# A nanobody against an Smr domain-containing protein

The target is an Smr domain-containing protein from Alkalibaculum bacchi, possibly a single domain of it, and the binder is a 123-residue nanobody.

Target: MDNSLEVDLHGMTVMEARSFLQKVFKNLSINITEVVVIHGNNRGDKLANMVRKDFKHKRIDRKILSLNGGITILRLKMDY

Starting design: QVQLQESGGGLVQAGGSLRLSCAASGQTSGIYEMGWFRQAPGKEREFVALILIRTGRAYYADSVQGRFTISRDNAETTVYLQMNSLKPEDTAVYYCAAQVLYGDTISEPKIYWGQGTQVTVSS

Computed backbone of the complex, before any changes:
């Protein structure tokens, strides 16, 4: 069964959001198969770029663009 | 490729309801997200709702939150938009969209669009 976790970064600075996302992944349950990141499009896409281009974690299988440009889907490895 | 067929549009009085359907056909196994956009005359196309196909998690534009519900069926790649408490400002052509996962790239996703269905809400 696929389980998703929603993470809302809206309103954070890039540094705050990166730190928050790192903490989320540090404590991420093995049962979660996707992380839906809400980052918005405000402020020149800086949060979006951090999530899509800069943020890395070994559990991430791929990063998927959403039909909503303020959302990025982080699909996780099944065997982790 | 993916083909999208919308249905269910029409004319309704303010406060009324409509249910839109979008059936996907073709190579549908790669669809990870489906949703609805709308475009009123003289305005840009705007996001309305989306659903993640694998989990069923749904997201809505603020302007429709609490009034519209997106859902999917289990057997067919079909999504629905239940539109309740309709307002004249909901008048638009509603477009179904599907986003298909190709390889590992995050850039330039392939988006398929339906031809649109007119929703007109009279006051």
């Amino acid at each position: 069964m696929d389980n998703s976790l929603e993470v809302d970064l809206h309103g954070m600075t890039v540094m705050e959001a990166r730190s928050f996302l790192q903490k989320v992944f540090k404590n991420l349950s093995i049962n979660i198969t996707e992380v839906v990141v809400i980052h918005g499009n405000n402020r020149g896409d800086k949060l979006a770029n951090m999530v899509r281009k800069d943020f890395k974690h070994k559990r991430i299988d791929r990063k998927i663009l959403s039909l909503n440009g303020g959302i990025t889907i982080l699909r996780l490895k099944m065997d982790y | 490729q993916v083909q999208l067929q919308e249905s269910g549009g029409g004319l309704v009085q303010a406060g009324g309801s409509l249910r839109l359907s979008c059936a996907a056909s073709g190579q549908t196994s790669g669809i990870y997200e489906m949703g609805w956009f709308r475009q009123a005359p003289g305005k840009e196309r705007e996001f309305v709702a989306l659903i993640l196909i694998r989990t069923g998690r749904a997201y809505y534009a603020d302007s429709v939150q609490g009034r519209f519900t997106i859902s999917r069926d289990n057997a067919e790649t079909t999504v629905y938009l239940q539109m309740n408490s309709l307002k004249p400002e909901d008048t638009a052509v509603y477009y179904c969209a599907a986003q298909v996962l190709y390889g590992d790239t995050i850039s330039e996703p392939k988006i398929y669009w339906g031809q649109g269905t007119q929703v007109t809400v009279s006051s």

Residues are numbered sequentially along each chain, without an antibody numbering scheme. All structures and outcomes here come from computation, and no affinity has been measured.

The nanobody sits across several target strands and an adjoining loop. Its CDR2 meets target D2, S4, E6 and E34 with polar side chains, and V36, I71 and I73 with nonpolar surfaces. CDR1 lies against target I64 through L67, while CDR3 reaches R62. Framework and CDR3 side chains gather around target L67. Each step below modifies the current lead, initially the starting design, and is compared with it.

## The charged edges and the L67 loop

Step 1 is D104E, in CDR3. Binding to the target under D104E is predicted to be preserved. Binder D104 forms a salt bridge with target R62, whereas E104 reaches that residue through a backbone hydrogen bond, and binder R57 gains packing on target S4. The salt bridge therefore seems dispensable. The starting design remains the current lead.

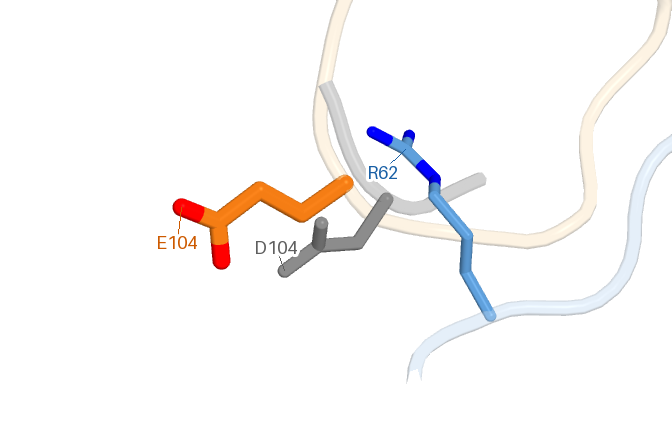
D104E near target R62, with the old side chain in gray, the new one in orange and target residues in blue. Dashes in these pictures mark polar contacts in a single prediction; the text goes by what most predictions agree on, which may be fewer bonds.

Step 2 is R54Y/A97I. With this pair, the binder may well bind the target far less avidly. In the current lead, R54 packs against target D2 and pairs with its charge, despite lying near the positive target R75, and A97 touches target L67. The variant has no reliable placement, so its contacts cannot be read. Losing the charge pair or crowding L67 could each be responsible, and neither substitution is kept.

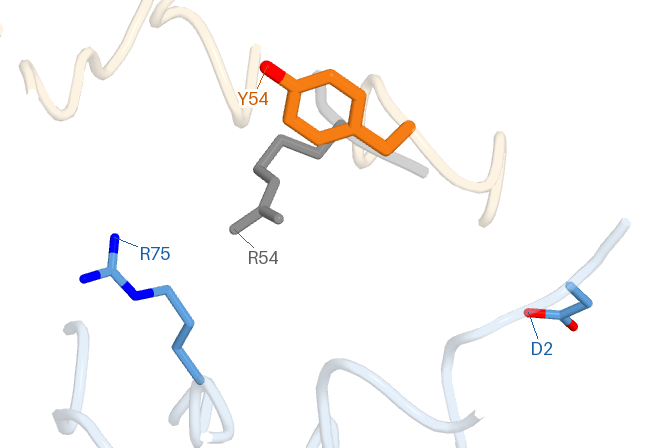
R54Y with target D2 and R75.

Step 3 is E33A/L101V. This variant is predicted to lose much of its affinity. Binder E33 hydrogen-bonds to target S66 and the backbone of L67 while packing on both, and binder L101 rests on target I64. Alanine cannot make those side-chain bonds and valine has less reach, but the model finds no convincing complex, and the two effects cannot be separated. The pair is dropped.

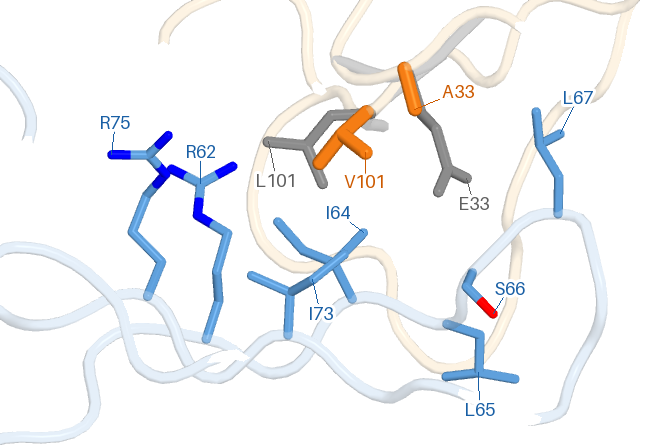
E33A/L101V with target residues including I64, S66 and L67.

Step 4 is Y59S/Q99M. In this model, the pair appears to leave the binder worse at binding the target. Binder Y59 hydrogen-bonds to target E6 and packs on E6, V36 and I71; serine trades all this for a hydrogen bond to target N68. Binder Q99 bonds to the target L65 backbone and touches L67, whereas methionine only packs, on I64 and L67. The bond from binder T55 to target E34 also disappears. Either substitution could account for the decline, and both are discarded.

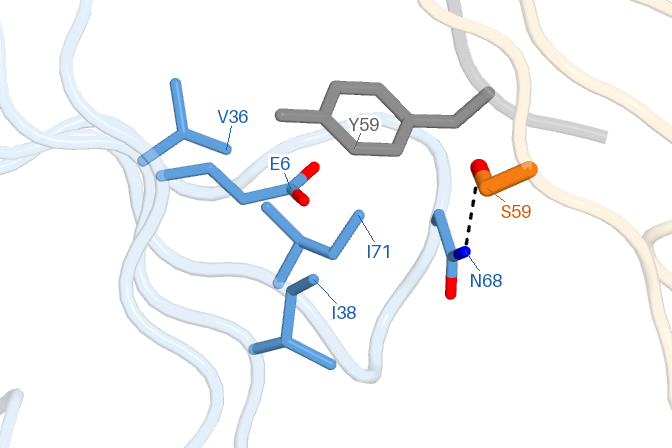
Y59S with target E6, V36, I38, N68 and I71.

Step 5 is R54S/A97L. Provided both are present, the binder's hold on the target is expected to loosen sharply. No dependable pose emerges. As in step 2, the salt bridge to target D2 is removed while the small residue against target L67 is enlarged. Very different replacements at 54 give the same result, but because 97 changes each time, the cause stays unresolved. The current lead stands.

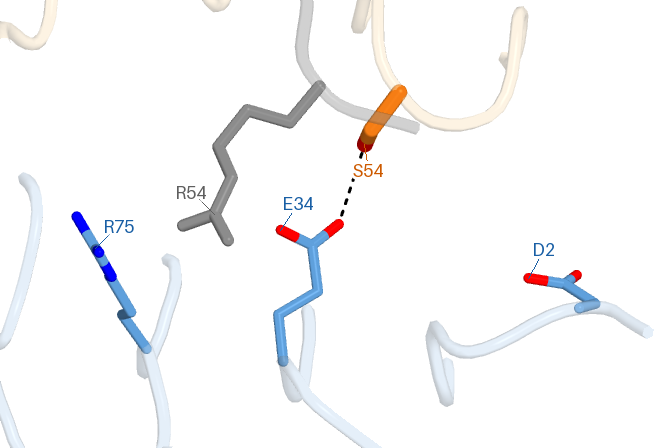
R54S with target D2, E34 and R75.

## CDR1 and the neighboring CDR3

Step 6 is Y32F. Binding to the target under Y32F is predicted to be improved. Binder Y32 packs on target I64 and I73 and hydrogen-bonds to the L65 backbone; phenylalanine keeps the packing without the bond. CDR3 also shifts: S107 gains a backbone hydrogen bond to target R62, G103 and D104 lose their links to it, and I106 leaves target K63. A plausible reading is that this hydrophobic patch suits a plain ring, with the hydroxyl's bond not repaying the cost of shedding water. The Y32F variant becomes the current lead.

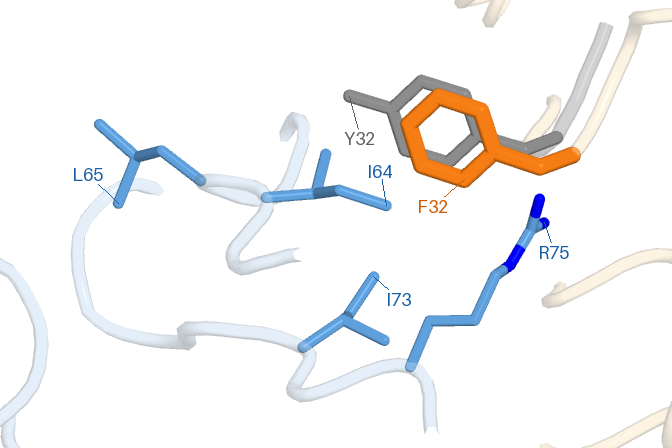
Y32F with target I64, L65, I73 and R75.

Step 7 is T105R. With T105R, the binder may well bind the target just as before. Binder T105 only grazes target D61 and R62, and arginine merely brushes R62. The added charge finds no partner in this pose, which fits the flat result. It is not carried forward.

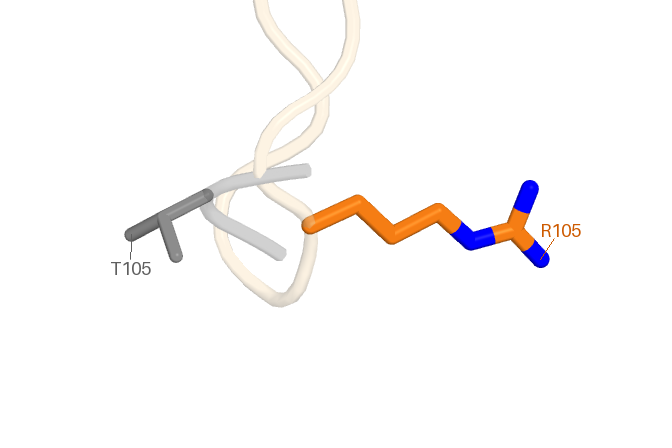
T105R, with the old binder laid onto the new pose and no target residue close enough to be drawn.

Step 8 is E33Q. The E33Q variant suffers a large predicted loss of affinity and cannot be placed with confidence. Glutamine is nearly the same size as glutamate, but replaces one accepting oxygen with a donor group and removes the charge. This suggests that the bonds to target S66 and the L67 backbone depend on the carboxylate itself. E33 stays.

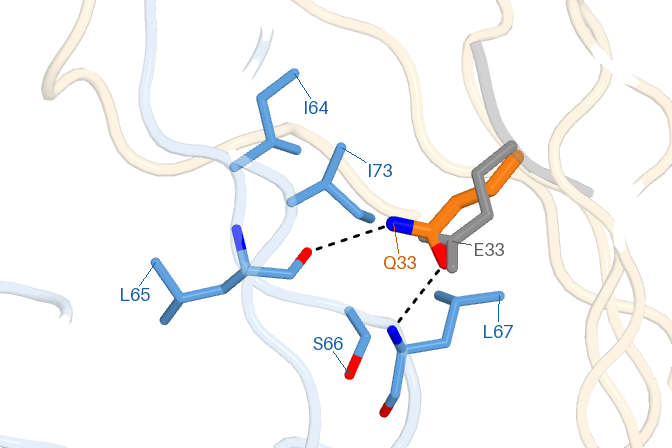
E33Q with target residues including S66 and L67.

Step 9 is E33F. In this model, E33F appears to leave the binder much worse at binding the target. The ring packs on target S66, L67 and I73 but makes none of glutamate's hydrogen bonds. Elsewhere, binder F32 gains contact with target R75, while binder T55 loses its contacts with target S4 and E34. Extra packing apparently cannot replace the polar pairing with this loop, and the substitution is dropped.

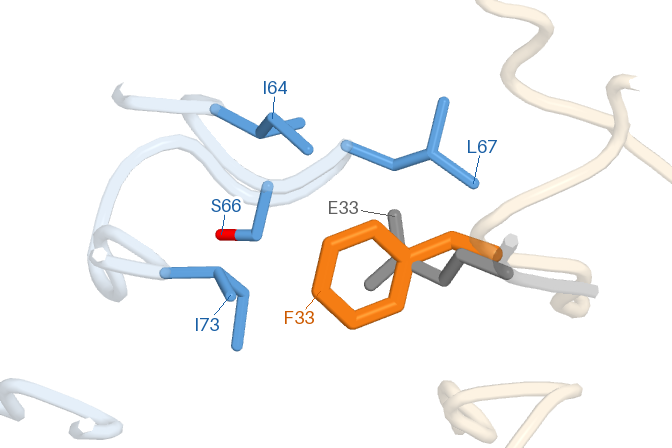
E33F with target I64, S66, L67 and I73.

Step 10 is E33I/P109A. With both in place, the binder's hold on the target is expected to loosen greatly. The resulting pose is too uncertain to interpret. Binder P109 only skims target R62 and I64 in the current lead, whereas isoleucine at 33 removes the carboxylate that bonds to the target loop. The earlier steps make E33I the likelier cause, though a contribution from P109A is possible. Neither is kept.

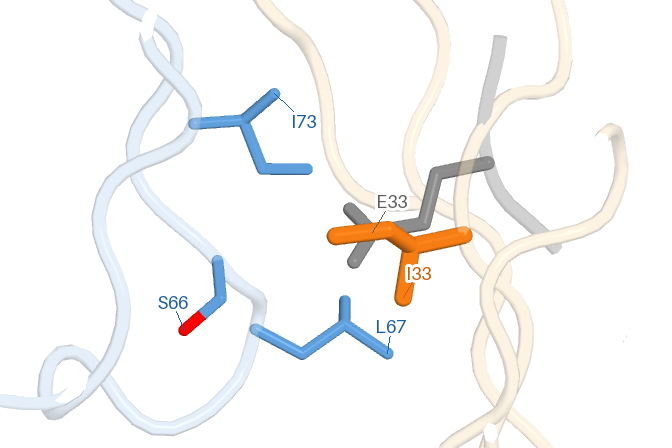
E33I with target S66, L67 and I73.

Step 11 is L101S. Binding to the target under L101S is predicted to be impaired. In the current lead, binder L101 packs against target R75, while serine makes no lasting contact. Binder S107 also loses its backbone bond to target R62, although I106 regains target K63. Position 101 probably needs enough nonpolar bulk to reach the target and steady CDR3, so leucine stays.

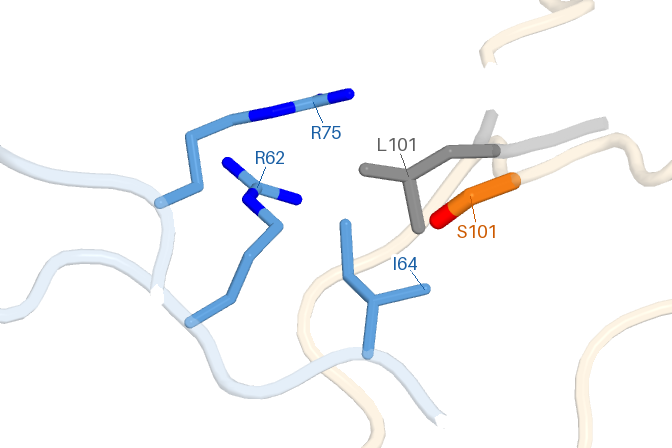
L101S with target R62, I64 and R75.

## The strand surface, from E34 to R62

Step 12 is T55S/T105R. With this pair, the binder may well bind the target more avidly. Binder T55 packs on target D2, S4 and E34 and hydrogen-bonds to E34; serine keeps just the bond. R105 now forms a salt bridge with target D61, which threonine scarcely reached, and binder Y102 gains a backbone bond to target R62. Since T105R alone changed little, the predicted gain comes from T55S or from the combination. Perhaps removing the methyl group lets the binder settle so that arginine reaches D61. Both substitutions enter the current lead.

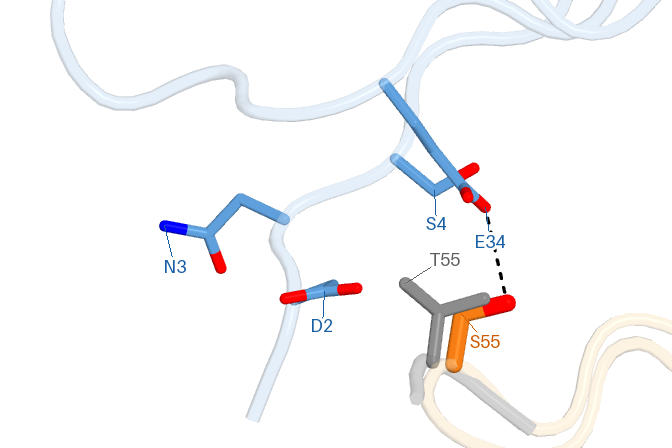
T55S with target D2, N3, S4 and E34.

Step 13 is P109L. The P109L variant is predicted to lose affinity. Binder P109 has only marginal contact with target R62, and leucine adds packing on target I64. However, the salt bridges from binder R54 to target D2 and from binder R105 to target D61 disappear, as does the Y102 backbone bond. Proline's rigidity may hold CDR3 in a useful shape, and it is retained.

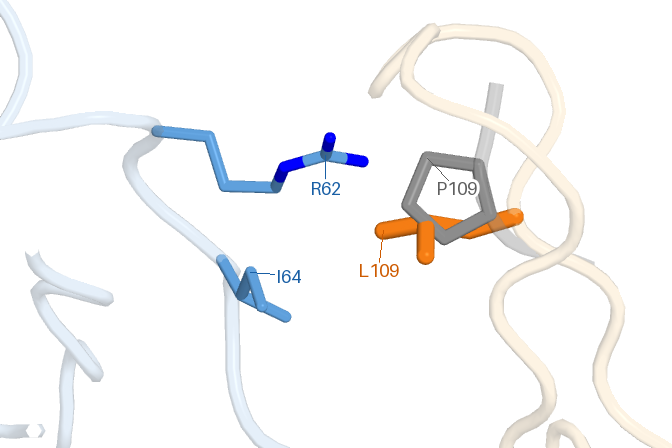
P109L with target R62 and I64.

Step 14 is L101W. In this model, L101W appears to leave the binder no better or worse at binding the target. Leucine now rests on target I64, while tryptophan spreads across R62, I64 and R75. Binder E108 gains a salt bridge to target R62 and P109 packs on I64, but the R54 salt bridge and Y102 backbone bond are lost. These changes seem to cancel. Together with L101S, this suggests that 101 needs some bulk but gains nothing from more. The current lead is unchanged.

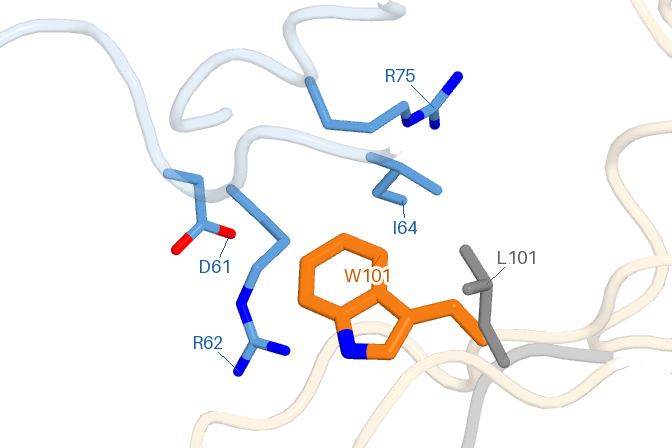
L101W with target D61, R62, I64 and R75.

Step 15 is L52V. Provided L52V is present, the binder's hold on the target is expected to loosen considerably. Binder L52 packs on target I73, whereas the shorter valine hardly reaches I73 or E34. Binder Y59 also loses its packing on target E6, although L50 gains contact with target L67. Shortening this side chain probably leaves a gap over the hydrophobic strand surface. L52 stays.

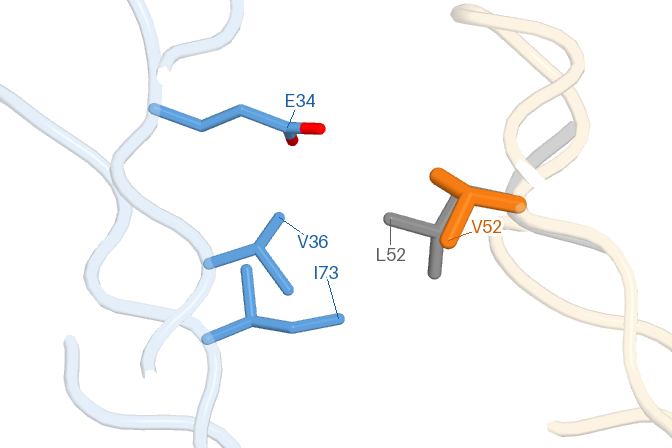
L52V with target E34, V36 and I73.

Step 16 is R57K. Binding to the target under R57K is predicted to be impaired. Lysine keeps the salt bridge to target E6 and the packing on S4, but loses arginine's hydrogen bonds to the S4 side chain and backbone. Charge alone therefore seems insufficient: the broad guanidinium group can serve both target residues at once. Arginine is kept.

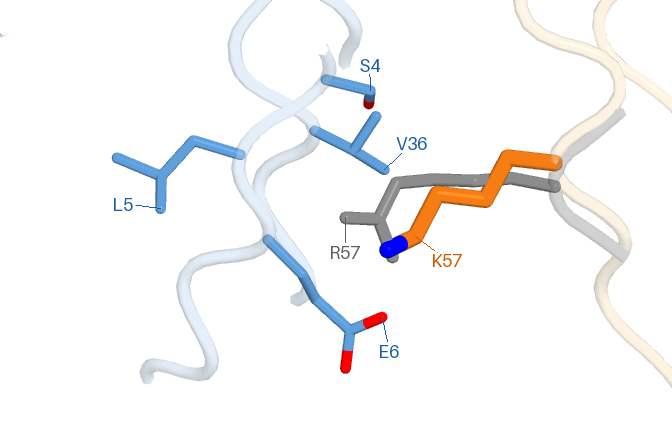
R57K with target S4, L5, E6 and V36.

Step 17 is F32W/R105D. With this pair, the binder may well bind the target less avidly. Tryptophan stays on target I64 but exchanges I73 for R75. Aspartate gives up the salt bridge to target D61, whose charge it shares, and only brushes R62. The backbone bond to R62 passes from binder Y102 to G103. Poorer ring fit and charge reversal are both plausible causes, and the pair is set aside.

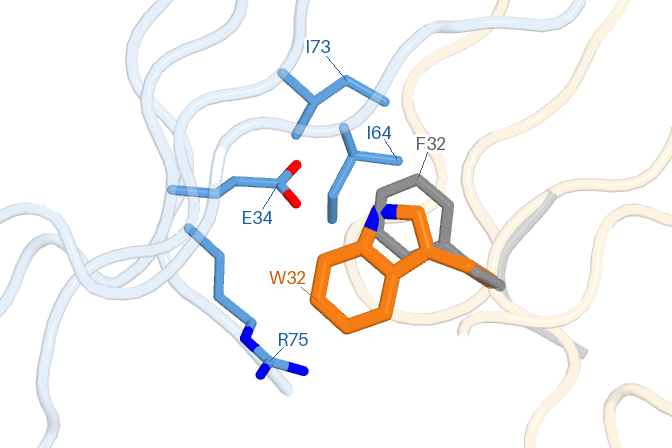
F32W with target E34, I64, I73 and R75.

## Around S66, L67 and N68

Step 18 is E33W. The E33W variant is predicted to lose a great deal of affinity, and no credible pose is found. The bulky indole cannot accept hydrogen bonds from target S66 and the L67 backbone as glutamate can. Small, amide, branched and aromatic replacements have all fared badly, which points to the missing carboxylate more than to size. E33 remains.

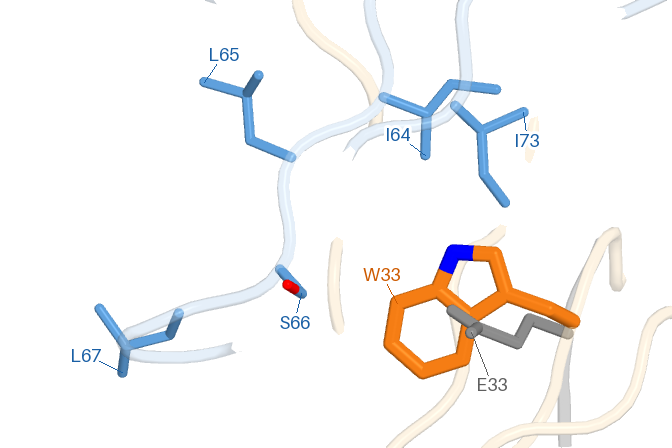
E33W with target residues including S66, L67 and I73.

Step 19 is L50T. In this model, L50T appears to leave the binder better at binding the target. Binder L50 packs on target N68, while threonine only lightly touches S66, L67 and N68. Framework residue F47 now packs on target L67 as well as N68. The smaller, more polar side chain may let the loop settle against the framework, although the contacts explain the gain only in part. L50T is carried forward.

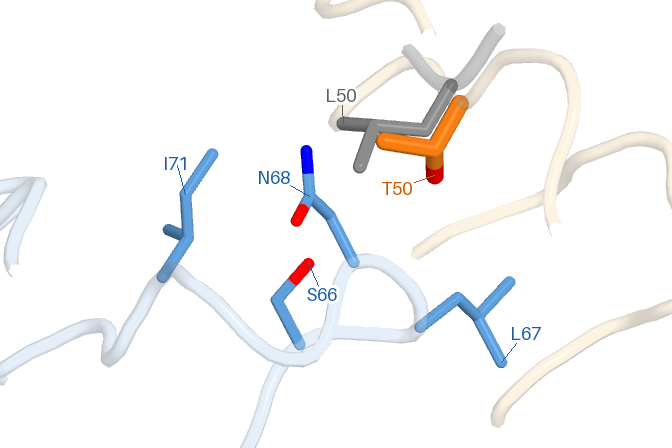
L50T with target S66, L67, N68 and I71.

## What this target wants from a binder

The best design carries Y32F/L50T/T55S/T105R. Its modelled interface is confident, and it is predicted to bind far better than the starting design.

Final design: QVQLQESGGGLVQAGGSLRLSCAASGQTSGIFEMGWFRQAPGKEREFVATILIRSGRAYYADSVQGRFTISRDNAETTVYLQMNSLKPEDTAVYYCAAQVLYGDRISEPKIYWGQGTQVTVSS

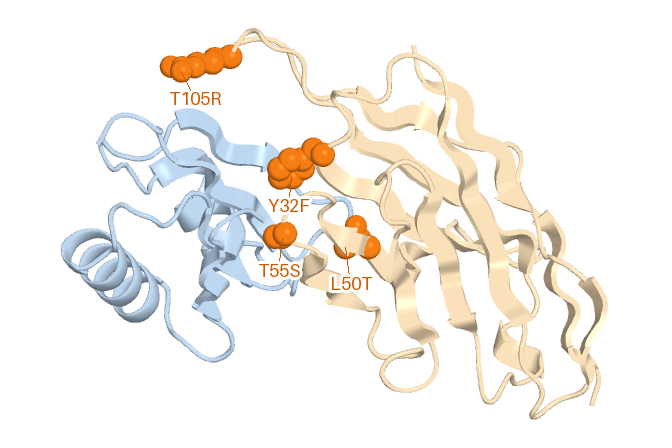
The final complex, with the target in pale blue, the binder in pale orange and side chains that differ from the start as orange spheres.

At the target's S66–L67 loop, the predictions favor glutamate at binder position 33, with F37, F47, A97 and I111 around L67 and a modest threonine at 50. On the I64–I73 patch, they favor phenylalanine at 32, leucine at 52 and a sizable nonpolar residue at 101.

Along the target's acidic edge, they favor arginine at binder 57 for S4 and E6. Serine at 55, bonding to E34, and arginine at 105, pairing with D61, are supported as a combination. Binder R54, Y59, A97 and Q99 are reasonable to retain, though they were changed only in pairs.

The predictions argue against replacing binder E33, shortening L52, shrinking L101 to serine, swapping R57 for lysine or putting leucine in place of P109. Added bulk brings no predicted gain here, and the favored designs mostly trim side chains while keeping the well-matched polar contacts.